Antibody variants against gliding motility protein GldC

The surface of GldC that this antibody Fv covers is largely helical, with a patch of strands and a few loop residues alongside. The heavy chain reaches across both strands and helices, while the light chain lies over the helices and the target's C-terminal tail.

Target sequence: MKTSEINFKVTVDENHLPIKIEWSAPDSGEQSECKSVMISLWDAKENNTLRIDLWTKEMTVDEMKKFFHQNIMTLTDTYVRATNDNTTADAVRTFFAQVGKDIGVLK

Starting antibody: VH: QVQLVQSGAEVKKPGASVKVSCKAFGYTFNNQAMHWVRQAPGQGLEWVGWINFFNGNTNYAQKFQGRVTMTRDTSISTAYMELSRLRSDDTAVYYCAREKRFHPYRLIWGQGTMVTVSS VL: DIQMTQSPSSVSASVGDRVTIACRASESVDFALNWYQQRPGKAPQLLIYAADNLDSGVPSRFSGSGSGTDFTLTINSLQPEDFATYYCQQLFSSRSTFGGGTKLEIK

Predicted starting complex, target first:
């Protein structure tokens, strides 16, 4: 049995607005700084989704559009891996490929 | 650091089966997919399928449906690809590949396993 | 299944040249496109993942661009070690596919 940690550190300014977000995975030595984090948690007590969604003052609108788009696509990959529901995943991918064009993330 | 180590070269006769293994080292979470890709001599790369380590879910290229079976043993972090009813055009190097942790689409590849099918 | 068409199938170039290799998908693959380099007698090596992200250790003379159906691998100032075969791969749909390859030969 092995326990692994994934850590987030959030620095805020005097108005409590995030200005720096750092993440690390000590067991692999990975660490980096990011402009935004979107975390979804399935709470076993409430059987409900909790969210932690933060971004720093340096995150641009265009970056957020791209981040949003990439989140949907990669979460869809996770959904397929967990459920084997390729039909739903392909529908989501097709729809959000068009959304990506509409919001200017894709050409 | 994640590393994929594959089983050694195989020589088989037409009609036989071959089972290639791919052991993963240096990762913490076992809910990623393992891809299998082959390359016949002088030819391009061809995707065979994937298997998810956690639940055993598979997805195969249409060409291999009915001939390929992918399995895994989570206790030893090993994925397997078995190809049955071998024919000479199945001669190829077979690779396993999986995503690097935290990096979608960033595949790490095994060293390859040569499978030769000859009479 | 999504077909990936590479062009040209081969190209001759000199050290120092700029080379562009195209990969076209039969339907949108969004950003889920990888580029690989394969030197003679060697295993394929990941160059670029998710359309435009260089893998670790890949020289900055390599770049990827495009989204949706049309993708480009660009090599600026060719070096002797760059003469190899290049493949694209889509990881968008439930069944991944590769392009047919582009052989880059030294002149």

All structures and binding outcomes here are computational estimates, and none has been measured. Antibody residues carry H: or L: for the heavy or light chain and are numbered sequentially along each; target residues have no prefix. Each variant is built on the parent sequence, the best design so far, which changes only where stated.

Problem: H:Asn31 grazes Arg81, and L:Arg95 has no stable target contact. Label the H:Asn31Trp, L:Arg95Tyr variant as gain, loss or neutral for predicted binding.

Solution: Gain, and both mutations enter the parent sequence. Neither new ring engages the target steadily. H:Asn57 adds a hydrogen bond to the Ala82 backbone and H:Tyr105 meets Thr74, but the mutated residues' own contacts do not explain the result.

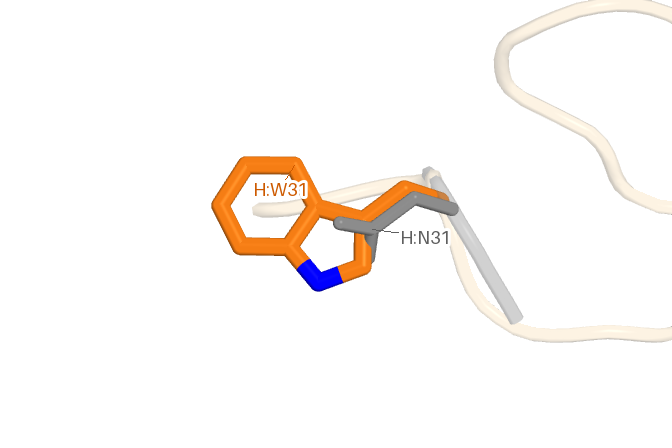
H:Asn31Trp, with the old side chain gray and the new one orange; target residues, blue in close-ups, are too distant to appear here. Dashes in these pictures mark polar contacts in a single prediction; the text follows the consensus of the predictions, so the two can differ.

Problem: H:Trp50 rests against Val80 and Arg81, while H:Asn59 just reaches Asn86. Is the H:Trp50Val, H:Asn59His variant predicted to bind more strongly?

Solution: No, it is predicted to bind more weakly. Histidine hydrogen-bonds to Asn86, but valine loses touch with the target, and nearby H:Asn55 and H:Asn57 give up bonds to its backbone. The large indole may help seat this whole loop, CDR-H2.

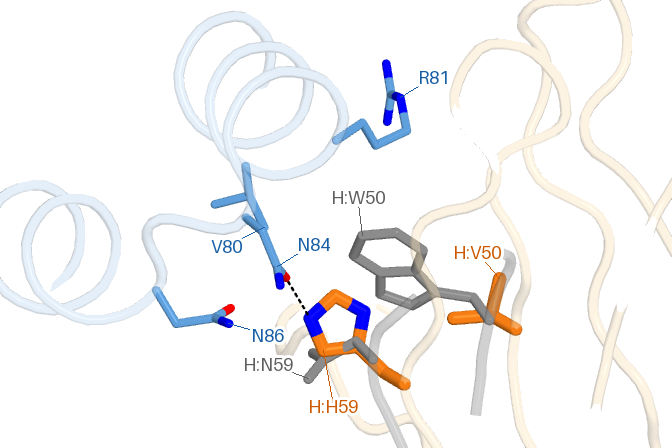
H:Trp50Val and H:Asn59His with Val80, Arg81, Asn84 and Asn86.

Problem: L:Phe92 lies against Met73 and Arg93, and L:Ser94 hydrogen-bonds to Asn86, Asp90 and Arg93. Identify the impact of L:Phe92Leu with L:Ser94Arg on modelled binding strength.

Solution: Modelled strength is essentially unaffected. Leucine preserves the packing and a backbone hydrogen bond to Arg93. Arginine exchanges serine's hydrogen bonds for a salt bridge with Asp90, plausibly an even trade.

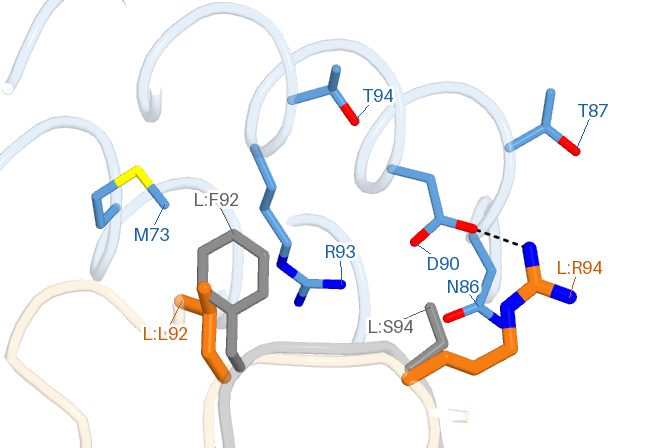
L:Phe92Leu and L:Ser94Arg with Met73, Asn86, Asp90 and Arg93.

Problem: H:Tyr105 touches Thr74 and hydrogen-bonds to Asp77; L:Phe31 covers His69, Gln70 and Met73. Any predicted binding penalty from H:Tyr105Phe with L:Phe31Tyr?

Solution: None; the prediction is a bonus, and both mutations are carried forward. Each ring keeps its packing partners, and the lost Asp77 bond seems dispensable. L:Asp30 also reaches Ala97, though the contacts offer no clear cause for the gain.

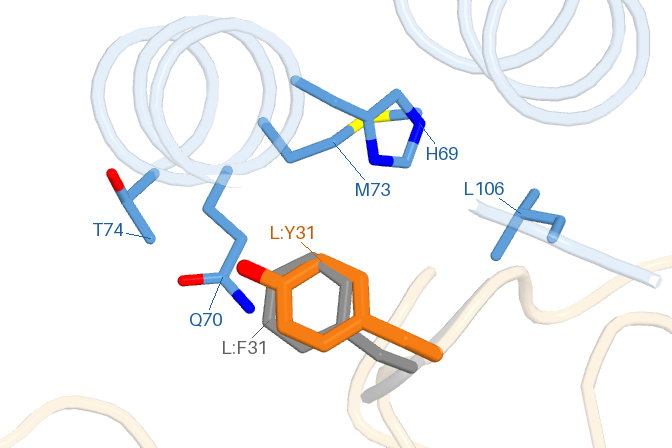
L:Phe31Tyr beside His69, Gln70 and Met73.

Problem: H:Asn57 touches Asn84 and hydrogen-bonds to the backbone of Arg81 and Ala82; H:Pro104 sits on Thr74. Would the H:Asn57His, H:Pro104Asn variant be preferred over the parent sequence?

Solution: No, the parent sequence is predicted to bind far better. Both replacements keep their packing, but the two backbone bonds vanish, and H:Arg101 lets go of Asp27 and Ser28. Histidine probably cannot match the amide's geometry, and removing proline may loosen CDR-H3.

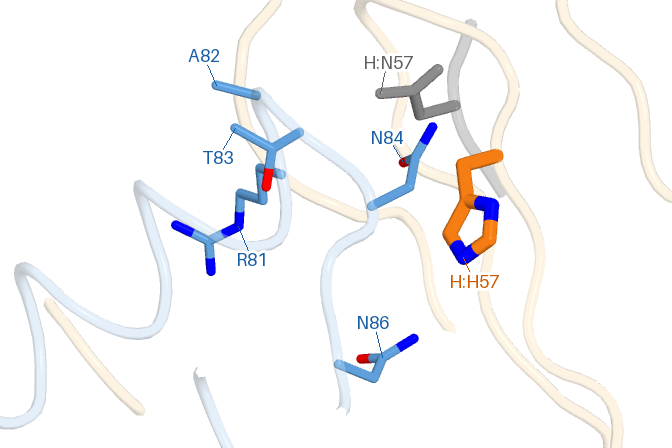
H:Asn57His near Arg81, Ala82 and Asn84.

Problem: L:Asp30 hydrogen-bonds to His69 and touches Met73, Ala97 and Leu106; L:Tyr31 covers His69, Gln70 and Met73. Label the L:Asp30Gly, L:Tyr31Phe variant as a predicted gain, loss or neutral change.

Solution: A large loss. Phenylalanine retains the ring's partners, whereas glycine only brushes Leu106. Removing the aspartate, which supplies both packing and a polar anchor, is the likelier cause.

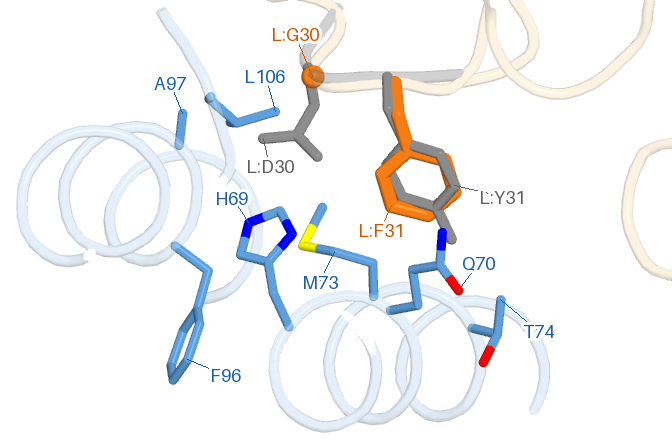
L:Asp30Gly and L:Tyr31Phe with His69, Gln70, Met73, Ala97 and Leu106.

Problem: H:Phe102 nestles among Ile6, Trp23, Ala25 and Glu30, and H:Phe105 leans on Thr74. Identify the impact of H:Phe102Met with H:Phe105Asp on computed binding.

Solution: Computed binding strength falls sharply. Methionine keeps only Trp23, aspartate finds no lasting partner, and H:Pro104 leaves Thr74. A flexible chain probably covers the strand patch less well than a ring, while a carboxylate near Asp77 may be repelled.

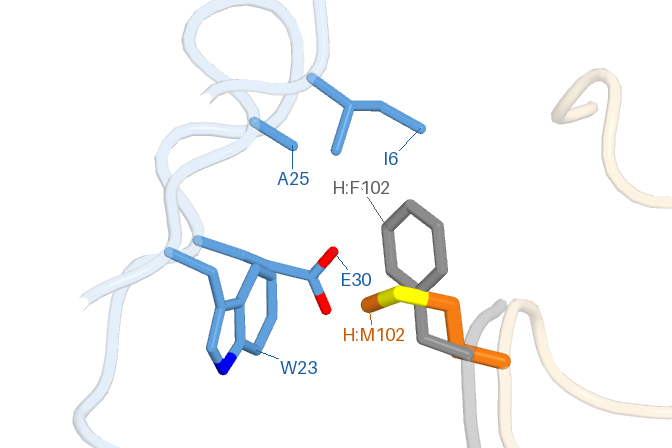
H:Phe102Met with Ile6, Trp23, Ala25 and Glu30.

Problem: H:Ala33 makes marginal contact with Arg81, as L:Ser28 does with Ala97. Is the H:Ala33Asp, L:Ser28Tyr variant predicted to bind more strongly?

Solution: No, it is predicted to bind much more weakly. Aspartate forms a salt bridge with Arg81 and tyrosine meets Ala97 and Lys101, while L:Asp30 loses Ala97 and L:Tyr31 loses His69. These exchanges hardly explain so large a drop; the cost of stripping water from the new charge is one possibility.

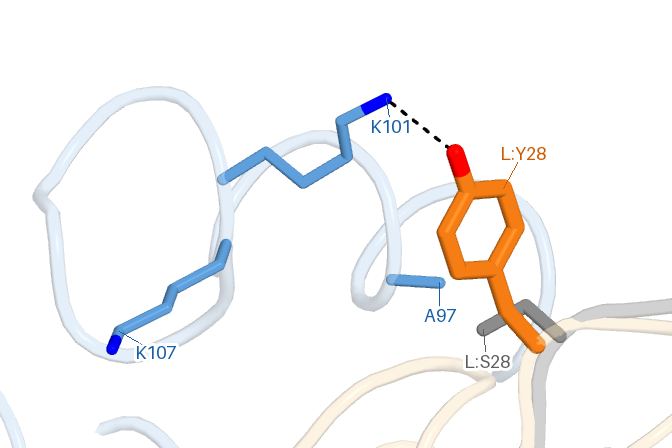
L:Ser28Tyr near Ala97, Lys101 and Lys107.

Problem: H:Arg101 forms salt bridges with Asp27 and Glu30 and hydrogen-bonds to Ser28; H:Phe102 covers the strand patch around Trp23. Any predicted binding penalty from H:Arg101Glu with H:Phe102Asp?

Solution: Yes, a penalty. Neither acidic replacement holds a target contact. The lost salt bridges or the uncovered hydrophobic patch could be responsible, and this variant cannot separate them.

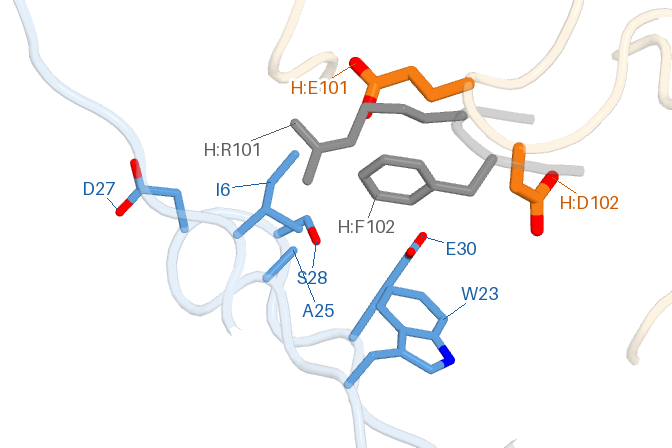
H:Arg101Glu and H:Phe102Asp with Ile6, Trp23, Asp27, Ser28 and Glu30.

Problem: L:Tyr31 lies over His69, Gln70 and Met73, and L:Phe92 against Met73 and Arg93. Would the L:Tyr31Arg, L:Phe92Tyr variant be preferred for engaging the target?

Solution: No, the parent sequence is expected to bind much better. L:Tyr92 packs as phenylalanine does, but L:Arg31 merely skims Gln70. This helical surface probably suits a flat ring better than a long, charged chain.

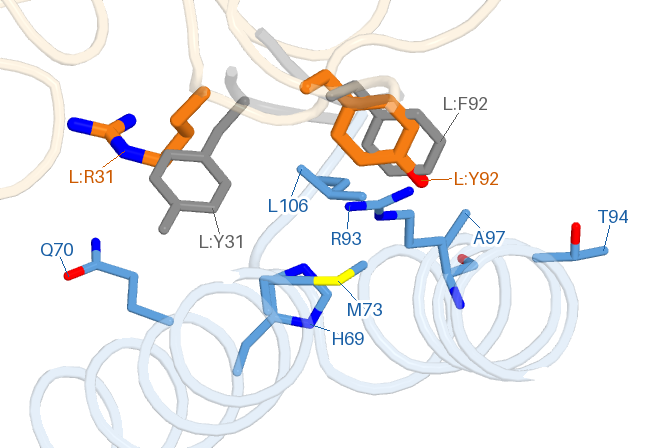
L:Tyr31Arg and L:Phe92Tyr with His69, Gln70, Met73 and Arg93.

Problem: H:Trp50 contacts Val80 and Arg81; L:Asp30 hydrogen-bonds to His69 amid Met73, Ala97 and Leu106. Label the H:Trp50Tyr, L:Asp30Gln variant as gain, loss or neutral for predicted binding.

Solution: Loss, by a wide margin. Tyrosine scarcely reaches Arg81 and misses Val80. Glutamine keeps the packing but bonds to the Arg93 backbone instead of His69. Both ring size and the placement of that hydrogen bond may matter.

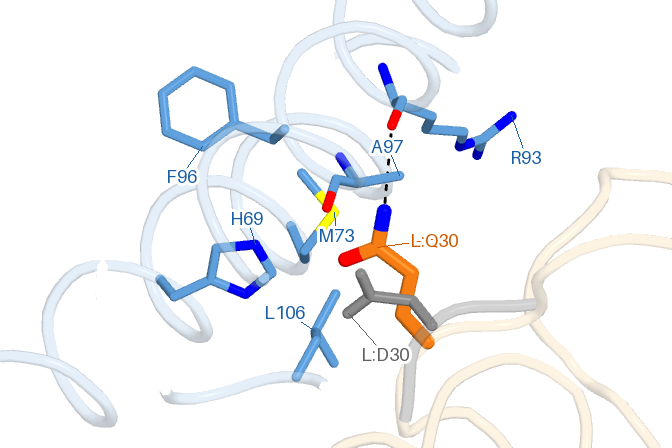
L:Asp30Gln with His69, Met73, Arg93, Ala97 and Leu106.

Problem: H:Arg101 engages Asp27, Ser28 and Glu30, while L:Ser94 hydrogen-bonds to Asn86 and Arg93. Identify the impact of H:Arg101Glu with L:Ser94Thr on predicted binding.

Solution: Predicted binding strength increases, and both mutations join the parent sequence. Threonine keeps serine's bonds and adds packing against Asn86. Glutamate only grazes Ser28 and Glu30; elsewhere, H:Phe29 gains Ile6 and H:Asn59 bonds to Asn84. Neither mutation can be credited alone, but arginine's salt bridges appear expendable, which points to H:Phe102Asp in the earlier pairing.

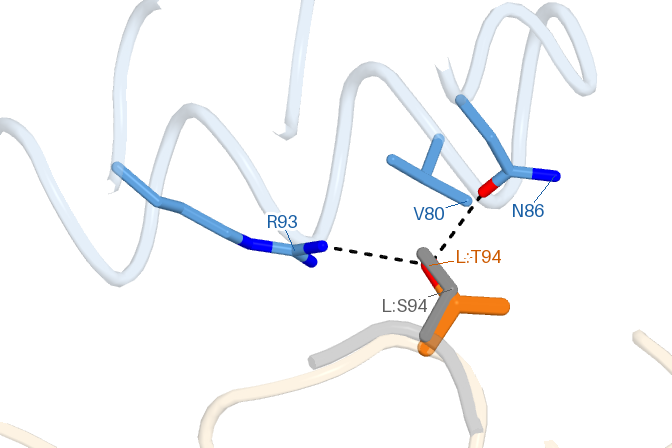
L:Ser94Thr beside Val80, Asn86 and Arg93.

Problem: H:Phe102 touches Ile6, Trp23, Ala25 and Glu30, and H:Phe105 touches Thr74. Is the H:Phe102Leu, H:Phe105Leu variant predicted to bind more strongly?

Solution: No, weaker binding is predicted. H:Leu102 holds only Trp23, and H:Leu105 has no consistent contact. Hydrophobicity alone seems insufficient without the reach and broad face of a ring.

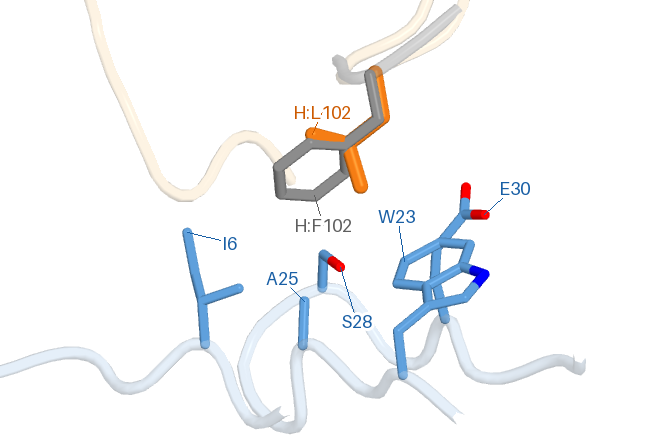
H:Phe102Leu with Ile6, Trp23, Ala25 and Glu30.

Problem: H:Phe29 rests on Ser4 and Ile6, and L:Tyr31 on Gln70 and Met73. Any modelled binding penalty from H:Phe29Thr with L:Tyr31Asn?

Solution: Yes, a heavy one. Threonine disengages, asparagine only brushes Gln70 and Leu106, and H:Phe105 slips off Thr74. These small polar side chains probably leave gaps on both sides of the interface.

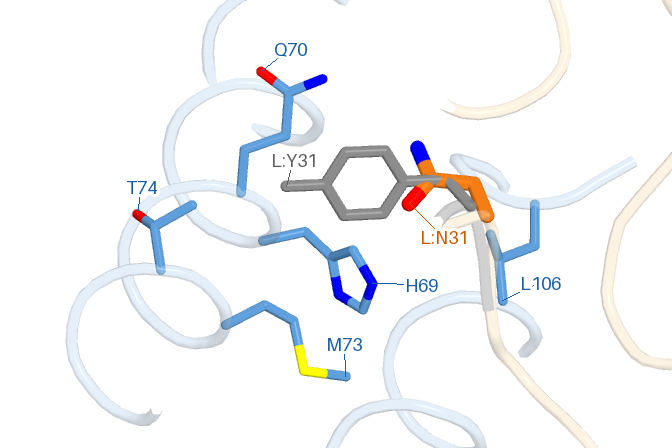
L:Tyr31Asn near Gln70, Met73 and Leu106.

Problem: L:Tyr31 contacts Gln70 and Met73, while L:Ala32 has no regular target partner. Would the L:Tyr31Phe, L:Ala32Ser variant be preferred over the parent sequence?

Solution: No; they are predicted to bind about equally. Phenylalanine covers His69, Gln70 and Met73, and serine stays unengaged. The ring at L:31 appears to matter more than its hydroxyl.

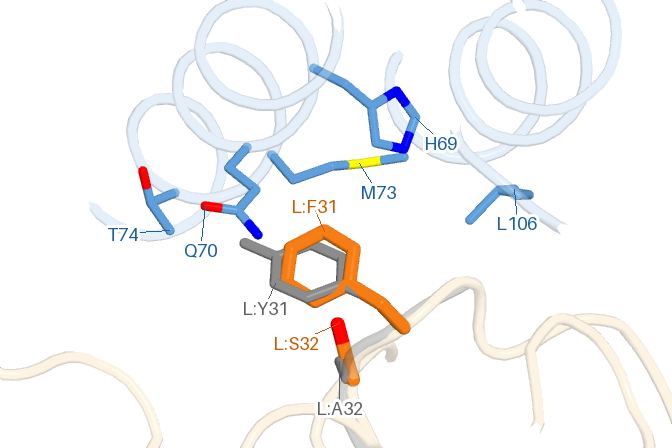
L:Tyr31Phe and L:Ala32Ser with His69, Gln70 and Met73.

Problem: H:Asn59 now hydrogen-bonds to Asn84 and Asn86, and H:Phe102 occupies the patch around Trp23. Label the H:Asn59Ile, H:Phe102Arg variant as a predicted gain, loss or neutral change.

Solution: A steep loss. Isoleucine cannot form the amide's bonds. Arginine abandons the hydrophobic patch for a hydrogen bond to Ser28 and a salt bridge with Glu30, while H:Phe29 loses Ser4 and Ile6. The new polar links apparently fail to repay these losses.

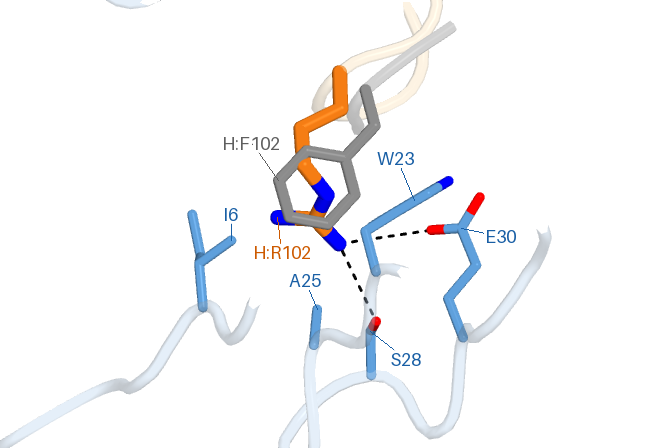
H:Phe102Arg with Ile6, Trp23, Ser28 and Glu30.

Problem: H:Asn59 bonds to Asn84 and Asn86, and L:Ser93 lightly touches Arg93. Identify the impact of H:Asn59Leu with L:Ser93Asp on computed binding.

Solution: Computed binding strength decreases. Leucine makes no lasting contact, H:Trp50 loses Val80, and the new aspartate sits close to Asp90. Missing hydrogen bonds and like-charge repulsion may both contribute.

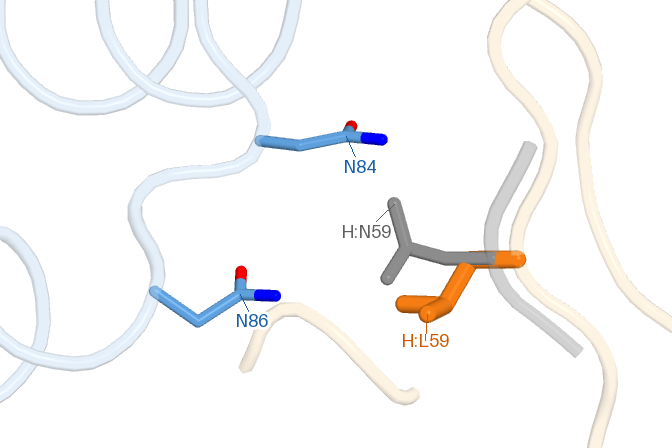
H:Asn59Leu beside Asn84 and Asn86.

Problem: H:Ala33 just reaches Arg81, and L:Tyr31 lies on Gln70 and Met73. Is the H:Ala33Val, L:Tyr31Phe variant predicted to bind more strongly?

Solution: No, predicted binding is comparable. Valine settles against Arg81, which also gains bonds from H:Asn52 and H:Glu99, while phenylalanine shifts its packing to His69. The effects may be small or may cancel.

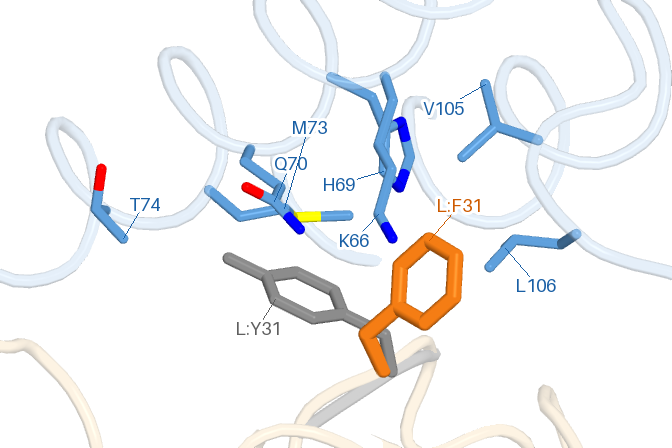
L:Tyr31Phe with His69, Gln70, Met73 and Leu106.

The best design overall is the parent sequence carrying H:Asn31Trp, H:Arg101Glu, H:Tyr105Phe, L:Phe31Tyr, L:Ser94Thr and L:Arg95Tyr. It is predicted to bind far better than the starting antibody, with a confidently modelled interface.

Final antibody: VH: QVQLVQSGAEVKKPGASVKVSCKAFGYTFNWQAMHWVRQAPGQGLEWVGWINFFNGNTNYAQKFQGRVTMTRDTSISTAYMELSRLRSDDTAVYYCAREKEFHPFRLIWGQGTMVTVSS VL: DIQMTQSPSSVSASVGDRVTIACRASESVDYALNWYQQRPGKAPQLLIYAADNLDSGVPSRFSGSGSGTDFTLTINSLQPEDFATYYCQQLFSTYSTFGGGTKLEIK

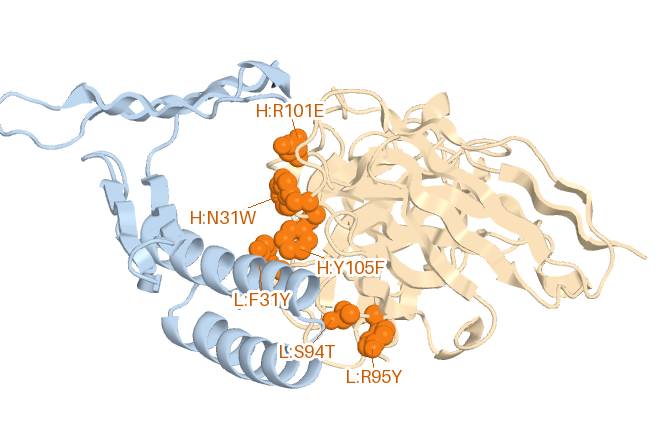
The whole final complex, with the target pale blue, the antibody pale orange and side chains that differ from the start as orange spheres.

Against this surface, the predictions favor well-placed aromatic rings: H:Phe102 on Ile6, Trp23 and Ala25, H:Phe29 on Ser4 and Ile6, H:Trp50 on Val80 and Arg81, H:Phe105 on Thr74, and tyrosine or phenylalanine at L:31 near Gln70 and Met73. Position L:92 seems more tolerant, since leucine keeps its contacts.

Around these rings, they favor short polar side chains: L:Asp30 for His69, H:Asn57 for the backbone of Arg81 and Ala82, H:Asn59 for Asn84 and Asn86, and L:Thr94 for Asn86 and Arg93. H:Pro104 also looks worth keeping. Because the mutations come in pairs, each preference remains an inference.

The predictions disfavor shrinking the principal rings or replacing them with charges, swapping the bonding amides for aliphatic groups, and placing an acid beside Asp90. Salt bridges are an unreliable guide here, as no variant that adds one at a mutated position improves, and the best design gives up those of H:Arg101. Ring packing and short-side-chain hydrogen bonds are the features to preserve first.